Designing an antibody against a Bacillales PRD domain-containing protein

The target is a PRD domain-containing protein from Bacillales: MKIDREVQLLERAISQSDYPQARKIIELHIDKFKKQFVRSTLSMEALALVNVVLNFHGDADNKDVYSRETLLIIQHINKLARDFRFAEIKRFSFLQKELLSNPKIYDALSSDAKALIAPPTKES

The starting antibody Fv, numbered sequentially along each chain, is: VH: EVQLVESGGGLVKPGGSLKLSCAASGFTFSSYGMSWVRQTPEKRLEWVAMILSSEGSGYYPDSVKGRFTISRDNAKNTLYLQMSSLRSEDTAMYYCARFDSEYGLDYWGQGTLVTVSS VL: DIQMTQSPASQSASLGESVTITCLASQTVVSELAWYQQKPGKSPQLLIYAASNLADGVPSRFSGSGSGTKFSFKISSLQAEDFVSYYCQQSDFAPLTFGGGTKLEIK

The two are predicted to dock like this:
């Protein structure tokens, strides 16, 4: 059994909340993290950051789409939807309205969450 | 042009089962939550089930939990309510309703009558 | 569960009068309170959403107000077609719950 060194370094940086270092590790080894079998070995938080960096290098316009904070916000909104927490999802999504005005972030929500909150508008 | 058409109601004995359908048209069905609401003979409105836009699990009040199952087939634009262990208090007009994130339950079908009687 | 207590259960009034219907929630409802009209033999029709907003095509004689636990629905200058039933409904918390209804009858 072989533990991938770059995966290990990434997971350590994330466990220490050192997201600048985690992003640097991903960028320096971007070809490795493009491989699906490598991504399948990552923690959820590491996978989310890798996806953000890959979007940036692929063709994504939104460099902050999958930051740790953004992923946690998306996950929280999706959980509120799964739990049928209507008032909370509306209140929380309103507080995040600037973030959710980005179509890529809105499109990352589950279809269930999208059914409970309005699509992004230019200014809302 | 939003249309919701319920079917499958009828007379059933206590302990029996019945499956209701709701055919939806005039909107992107897979983008909306859907609900079943019933109206008793006393004219009280009771929400009985809701499903979000995915074909996932529904949510139910305690009065029907474990006996009713809401489901949807997004390819067929159809909502379902499987009712089992029916009781006389389940006698009602059953409405299919669309859930809009801004307006709530904004479009309702014409209803289908379910009568549970010996 | 949020219990919605709607009053009165029935109300008599004359054409041109105004009436007010009240819904009390058993705990705070933030903003997702709706009012429905139901004519005999028909399904409910949305009149007011988010406590105070008129749905499309609803005459301006209908209005809603309130927040927290107390919500009011008012019809000004009653018309003949207004003597039907009305329901409040909250959608902030599952299960969604309705008031018991108010039947408006002409004197």
């Amino acid at each position: 059994m072989k533990i991938d060194r770059e995966v290990q370094l990434l997971e350590r940086a994330i466990s220490q909340s050192d997201y600048p270092q985690a992003r640097k590790i991903i960028e320096l080894h971007i070809d490795k993290f493009k491989k699906q079998f490598v991504r399948s070995t990552l923690s959820m938080e590491a996978l989310a950051l890798v996806n953000v960096v890959l979007n940036f290098h692929g063709d994504a316009d939104n460099k902050d789409v999958y930051s740790r904070e953004t992923l946690l916000i998306i996950q929280h909104i999706n959980k509120l939807a799964r739990d049928f927490r209507f008032a909370e999802i509306k209140r929380f999504s309103f507080l995040q309205k600037e973030l959710l005005s980005n179509p890529k972030i809105y499109d990352a929500l589950s279809s269930d969450a999208k059914a409970l909150i309005a699509p992004p508008t230019k200014e809302s | 042009e939003v249309q919701l058409v319920e079917s499958g109601g009828g007379l059933v004995k206590p302990g029996g089962s019945l499956k209701l359908s709701c055919a939806a048209s005039g909107f992107t069905f897979s983008s909306y939550g859907m609900s079943w609401v019933r109206q008793t003979p006393e004219k009280r409105l009771e929400w009985v089930a809701m499903i979000l836009s995915s074909e996932g699990s529904g949510y139910y009040p305690d009065s029907v939990k474990g006996r009713f199952t809401i489901s949807r087939d997004n390819a067929k634009n159809t909502l379902y309510l499987q009712m089992s262990s029916l009781r006389s208090e389940d006698t009602a007009m059953y409405y299919c309703a669309r859930f809009d994130s801004e307006y709530g339950l904004d479009y309702w079908g014409q209803g289908t009558l379910v009568t549970v009687s010996s | 569960d949020i219990q919605m207590t709607q009053s009165p259960a029935s109300q008599s009034a004359s054409l041109g009068e105004s009436v007010t219907i009240t819904c009390l929630a058993s705990q705070t409802v933030v903003s997702e309170l709706a009012w429905y009209q139901q004519k005999p033999g028909k399904s409910p029709q949305l009149l007011i959403y988010a406590a105070s907003n008129l749905a499309d095509g609803v005459p301006s004689r209908f209005s809603g107000s309130g927040s927290g636990t107390k919500f009011s629905f008012k019809i000004s200058s009653l018309q003949a077609e207004d003597f039907v039933s009305y329901y409040c409904q909250q959608s902030d918390f599952a299960p969604l719950t309705f008031g018991g209804g108010t039947k408006l009858e002409i004197k």

All structures and outcomes here are computed predictions, and none has been tested experimentally.

What happens with heavy-chain G33A and light-chain A94K together? Predicted affinity falls. G33 in CDR-H1 only grazes the target's A115, and A94 in CDR-L3 its F84 and F86. The mutant has no reliable pose, so either larger side chain could be responsible, and the starting antibody remains the working design.

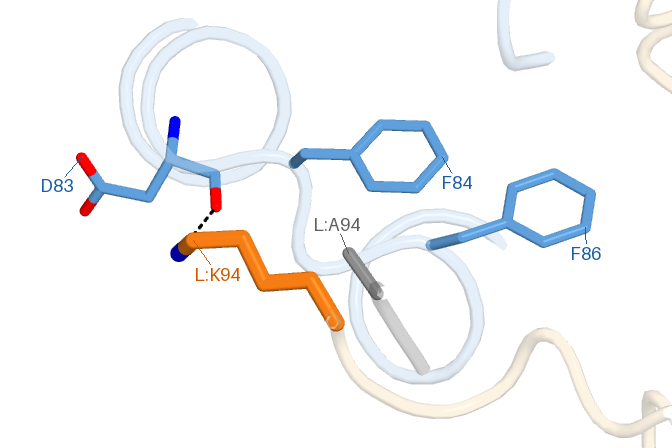
Light-chain A94K near the target's D83, F84 and F86, with the old side chain gray, the new one orange and target residues blue. These views use one predicted model apiece and draw its polar contacts as dashes; only those that persist from model to model count as bonds in the text.

How does light-chain V29I fare alongside light-chain F93K? Predicted affinity rises, and both replacements enter the working design. Position 29 in CDR-L1 makes no lasting contact either way. In CDR-L3, F93 rests against the target's A87, whereas lysine just brushes F84, R85 and F86. The pose shifts, bringing heavy-chain F99 against the target's F86 and giving light-chain D92 a backbone hydrogen bond to it, while heavy-chain S53 loses its bonds to the target's S111. Better seating around F86 may explain the gain.

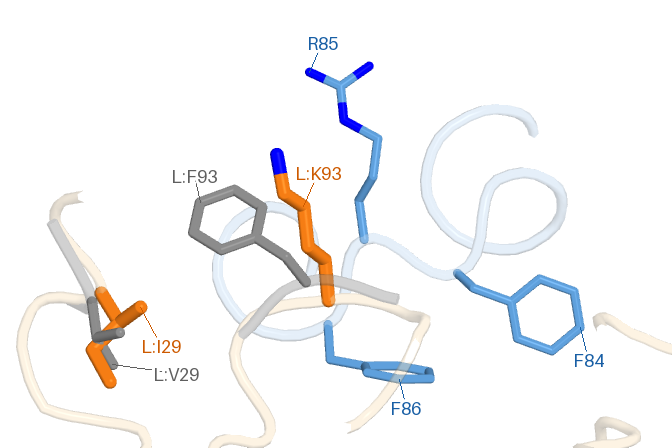
Light-chain F93K and V29I with the target's F84, R85 and F86, the old binder overlaid on the new pose.

What about tyrosines at two contacts, heavy-chain F99Y and light-chain D92Y? Predicted affinity falls. In CDR-H3, Y99 still meets the target's F86 and L116. Y92 keeps its backbone bonds to the target's F86 and A87 and adds a hydrogen bond to S17, but heavy-chain S101 loses the target's L116. Perhaps the hydroxyl at 99 suits its nonpolar surroundings poorly.

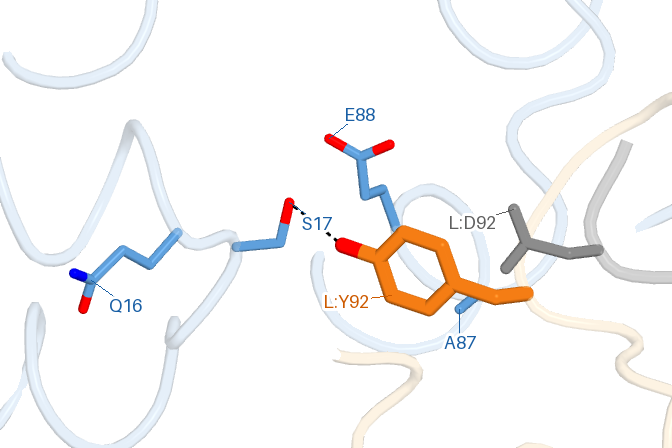
Light-chain D92Y with the target's Q16, S17, A87 and E88.

Is there room for heavy-chain S101Y with light-chain D92R and A94L? Predicted affinity drops sharply, and no dependable pose emerges. In the working design, all three positions hydrogen-bond through their backbones to the target: S101 to K90, D92 to F86 and A87, and A94 to F84. Three bulkier side chains may obstruct that close approach.

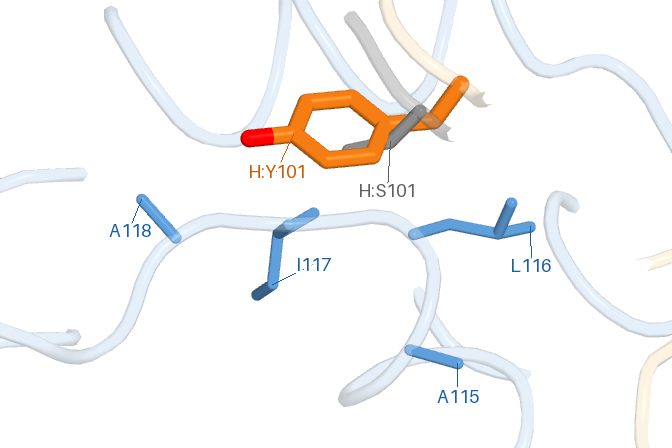
Heavy-chain S101Y beside the target's A115, L116, I117 and A118.

What follows from heavy-chain L52Y with light-chain A94I? There is a large fall in predicted affinity. L52 in CDR-H2 nestles against the target's F84, D112 and L116, and A94 also lies against F84. The mutant has no convincing pose, possibly because extra bulk crowds that ring.

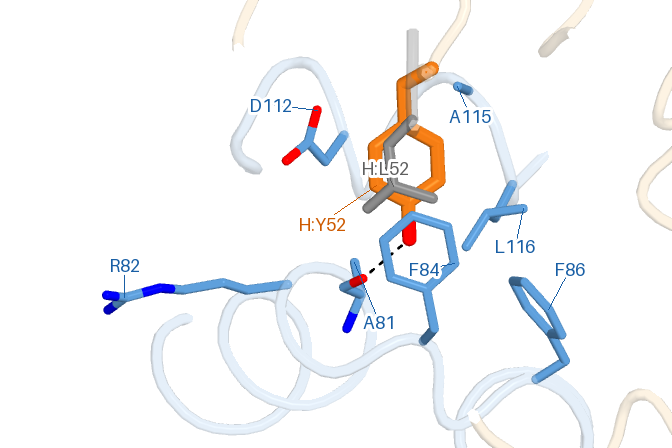
Heavy-chain L52Y among target residues including F84, D112 and L116.

How does heavy-chain L52P do alone? Predicted affinity falls steeply, again without a trustworthy pose. Proline has less reach than leucine and constrains the backbone, so it probably cannot preserve the fit against the target's F84, D112 and L116.

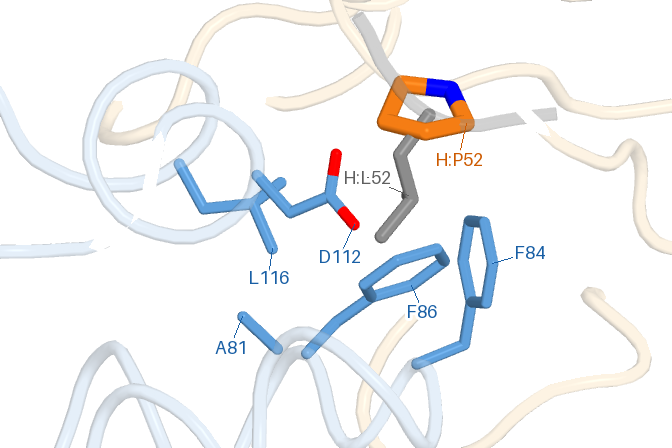
Heavy-chain L52P with the target's A81, F84, F86, D112 and L116.

What if heavy-chain L52Y comes with heavy-chain S57A and S101G? Predicted affinity drops a long way, and the pose is uncertain. S57 in CDR-H2 hardly touches the target's F84, while S101 contacts its K90 and L116. Tyrosine at 52 is common to two poor mutants, which makes it a suspect, although it is never tested alone.

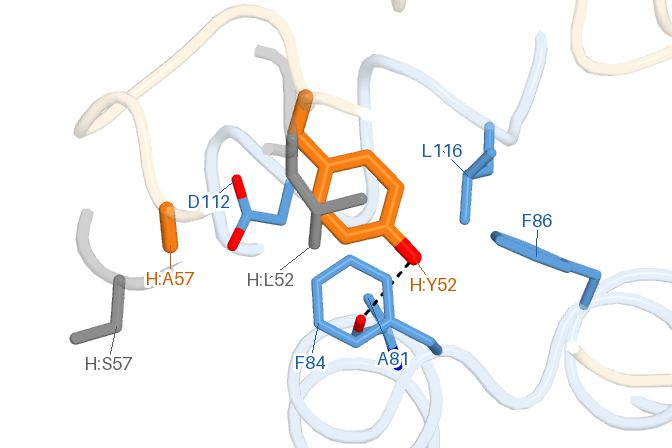
Heavy-chain L52Y and S57A with target residues including F84, D112 and L116.

Where do heavy-chain L52M and light-chain S91V lead? They bring a steep fall in predicted affinity. Methionine keeps leucine's partners and adds the target's F86. In CDR-L3, S91 skims the target's F86 and A87, and valine skims only F86. These small differences do not explain the loss.

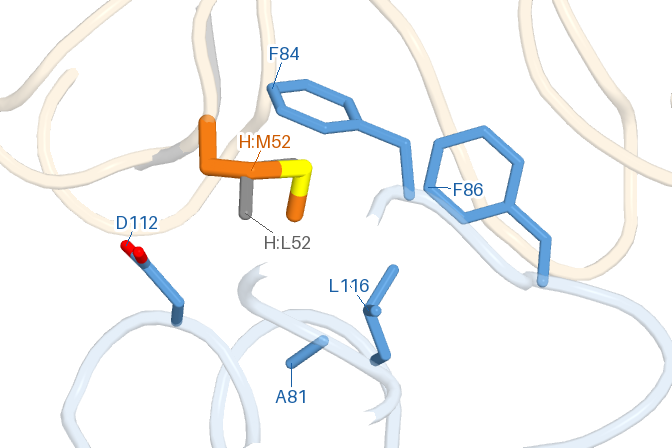
Heavy-chain L52M with the target's A81, F84, F86, D112 and L116.

What does heavy-chain Y59I do in CDR-H2? Predicted affinity falls. Both side chains lie against the target's F84. With isoleucine, heavy-chain S53 regains its bonds to the target's S111, but heavy-chain M50 loses F84, and heavy-chain F99 and light-chain D92 lose F86. Tyrosine's flat ring may seat the antibody better on these two phenylalanines.

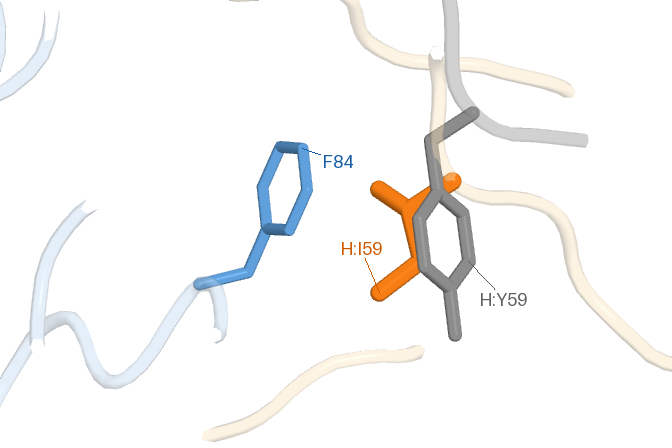
Heavy-chain Y59I beside the target's F84.

How does heavy-chain L52P behave with light-chain E32D and L96Y? Predicted affinity plunges, with no reliable pose. E32 in CDR-L1 forms a salt bridge with the target's K90, which the shorter aspartate might struggle to reach, and L96 in CDR-L3 leans on its F86. Since L52P alone causes a similar fall, we learn little about the other two.

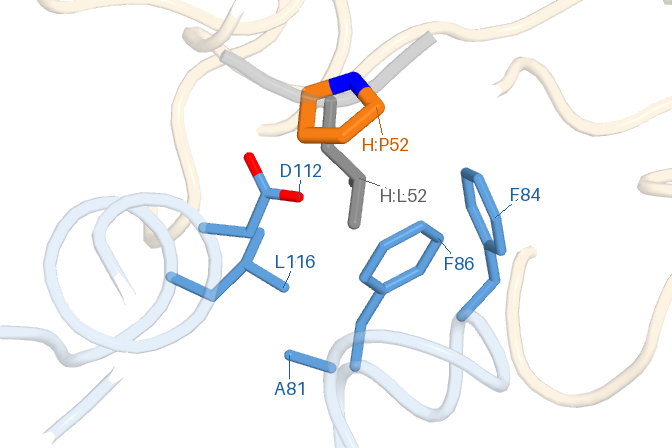
Heavy-chain L52P near the target's F84, D112 and L116, overlaid on the earlier design's pose.

What does light-chain A94K do by itself? Predicted affinity rises, and lysine joins the working design. It keeps alanine's packing and backbone bond with the target's F84 and also reaches D83, whose negative charge plausibly suits it. Heavy-chain Y59 gains hydrogen bonds to the target's A81 and D112, although heavy-chain M50 and light-chain L96 lose its F86. This casts suspicion on heavy-chain G33A in the first mutant, though the background has since changed.

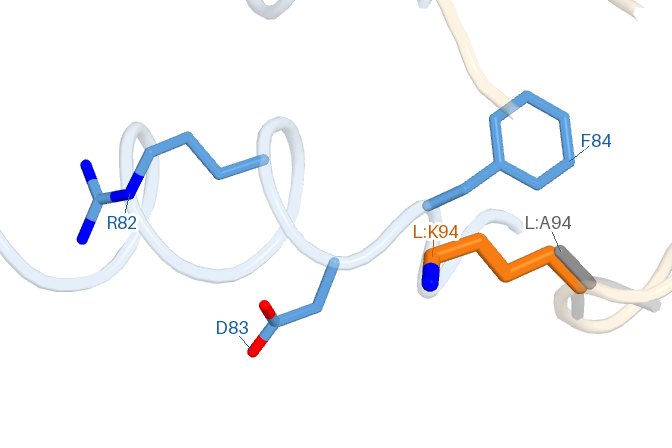
Light-chain A94K with the target's R82, D83 and F84.

What comes of heavy-chain S101L and E102T with light-chain S91V? Predicted affinity goes down. L101 exchanges serine's backbone bond to the target's K90 for packing against F86, I89, K90 and L116. Its CDR-H3 neighbor E102 has no lasting contact, and T102 and V91 touch the target only lightly. The pose shifts, separating heavy-chain F99 from the target's F84 and light-chain V30 from its A87, which may offset the new packing.

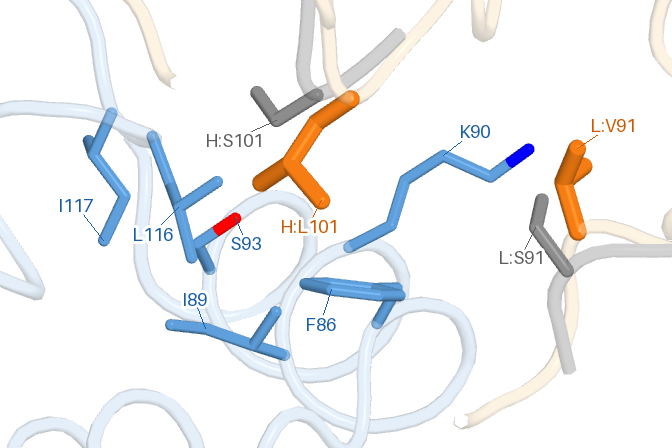
Heavy-chain S101L and light-chain S91V near the target's F86, I89, K90 and L116, the old binder overlaid on the new pose.

And if heavy-chain S101L and light-chain S91V are paired with heavy-chain G58P? Predicted affinity rises, and the working design takes all three. L101 makes the same largely nonpolar contacts, V91 stays peripheral, and P58 in CDR-H2 brushes the target's F84, which glycine does not. In the shifted pose, heavy-chain M50 and light-chain L96 regain the target's F86, while heavy-chain Y59 gives up its recent hydrogen bonds. Proline may steady the loop, or keeping heavy-chain E102 may matter; these mutants cannot separate the two.

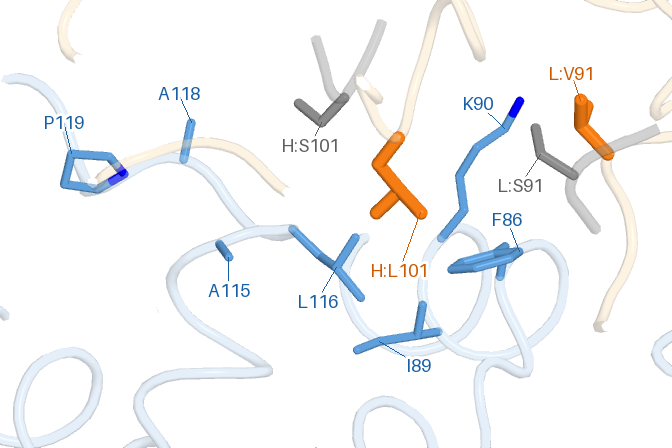
Heavy-chain S101L and light-chain S91V with target residues including F86, I89, K90 and L116.

How does CDR-H2 respond to heavy-chain L52H, P58K and Y59N? Predicted affinity falls sharply. All three keep their contacts, and H52 adds a hydrogen bond to the backbone of the target's A81. Heavy-chain S57 gains bonds to the target's D112 while heavy-chain S53 loses such bonds. Surrounding the target's F84 with more polar side chains may cost more than the new bonds return.

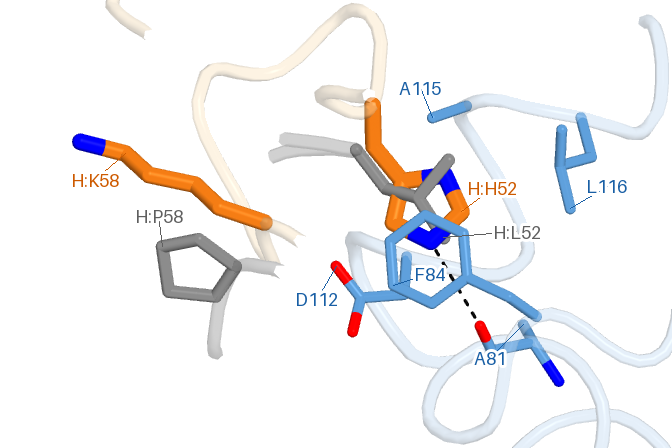
Heavy-chain L52H and P58K near the target's A81, F84, D112 and L116.

What is the effect of heavy-chain L52K alone? Predicted affinity drops steeply, leaving no credible pose. Although the target's D112 offers an opposite charge, leucine also touches its F84 and L116, and a charged group probably sits badly between them.

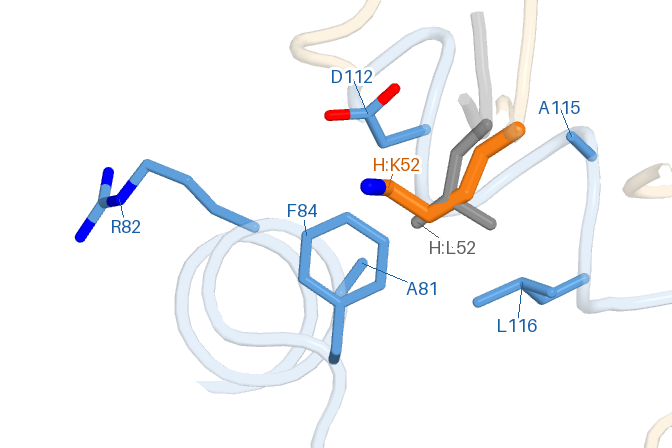
Heavy-chain L52K among target residues including F84, D112 and L116.

What does one added methyl group, heavy-chain G56A, do in CDR-H2? It lowers predicted affinity. Both residues merely graze the target's D112, and heavy-chain G33 even gains a backbone bond to its A115. The contacts do not explain the fall, though the loop may need glycine's backbone freedom.

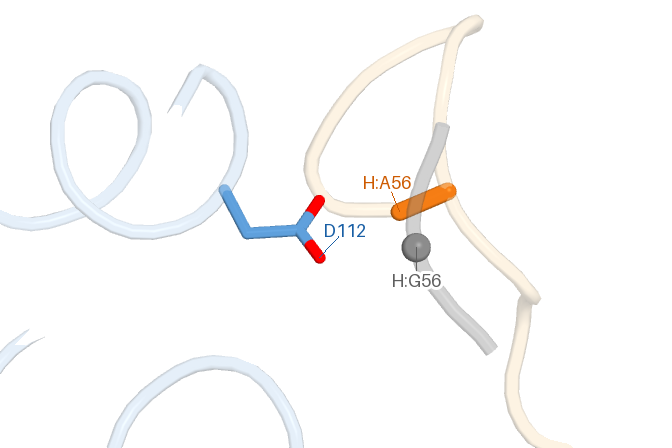
Heavy-chain G56A beside the target's D112.

How do heavy-chain E55D and light-chain V91P fare? Predicted affinity falls by a wide margin. E55 in CDR-H2 hydrogen-bonds to the target's S111, which the shorter aspartate scarcely reaches, while P91 remains a marginal contact. Despite new packing elsewhere, heavy-chain M50 loses the target's F86, heavy-chain F99 its L116, and heavy-chain S53 a backbone bond to D112. Lost reach or a distorted CDR-L3 could be the cause.

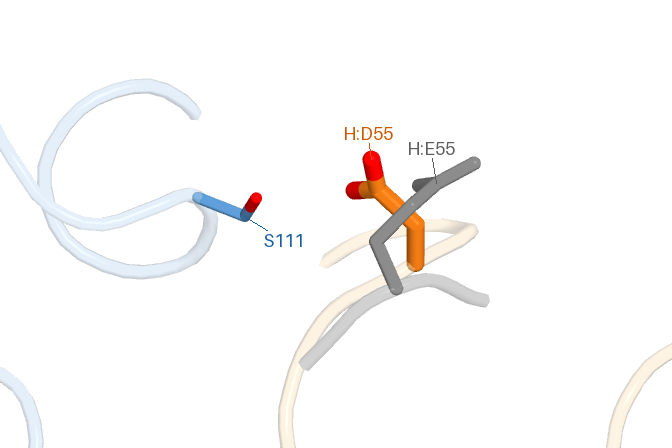
Heavy-chain E55D beside the target's S111, the old binder overlaid on the new pose.

The best design carries heavy-chain G58P and S101L and light-chain V29I, S91V, F93K and A94K. Its interface is confidently modelled, and its predicted affinity is far above that of the starting antibody.

Its sequence is: VH: EVQLVESGGGLVKPGGSLKLSCAASGFTFSSYGMSWVRQTPEKRLEWVAMILSSEGSPYYPDSVKGRFTISRDNAKNTLYLQMSSLRSEDTAMYYCARFDLEYGLDYWGQGTLVTVSS VL: DIQMTQSPASQSASLGESVTITCLASQTIVSELAWYQQKPGKSPQLLIYAASNLADGVPSRFSGSGSGTKFSFKISSLQAEDFVSYYCQQVDKKPLTFGGGTKLEIK

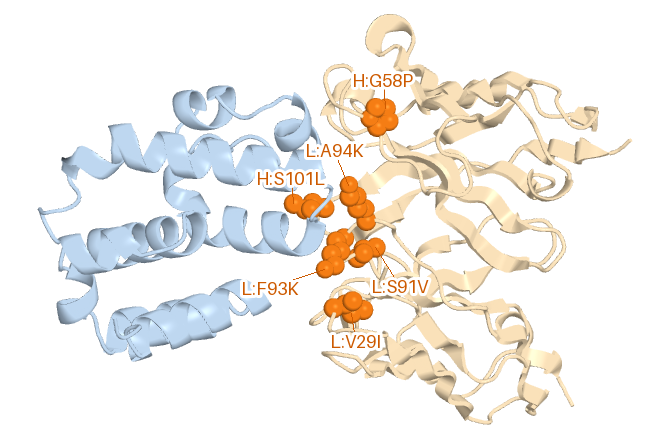
The final complex, with the target pale blue, the binder pale orange and side chains that differ from the start shown as orange spheres.

The predictions favor nonpolar cover for the target's F84, F86 and L116, supplied by heavy-chain M50, L52, Y59, F99 and L101 and light-chain L96. Leucine at heavy-chain 52 looks especially important, since every mutant replacing it has much lower predicted affinity, including proline and lysine tested alone. Tyrosine is preferred to isoleucine at heavy-chain 59, while leucine at heavy-chain 101 is favored only in the right company.

Around this core, the predictions favor polar partners with enough reach: heavy-chain S53 and E55 for the target's D112 and S111, light-chain E32 for its K90, and light-chain K94 beside its D83. The backbones of light-chain 92 and 94 should stay bonded to the target's F84, F86 and A87. Avoid enlarging heavy-chain G56, be wary of extra bulk or polarity at heavy-chain 52, and do not assume that an added hydrogen bond raises predicted affinity.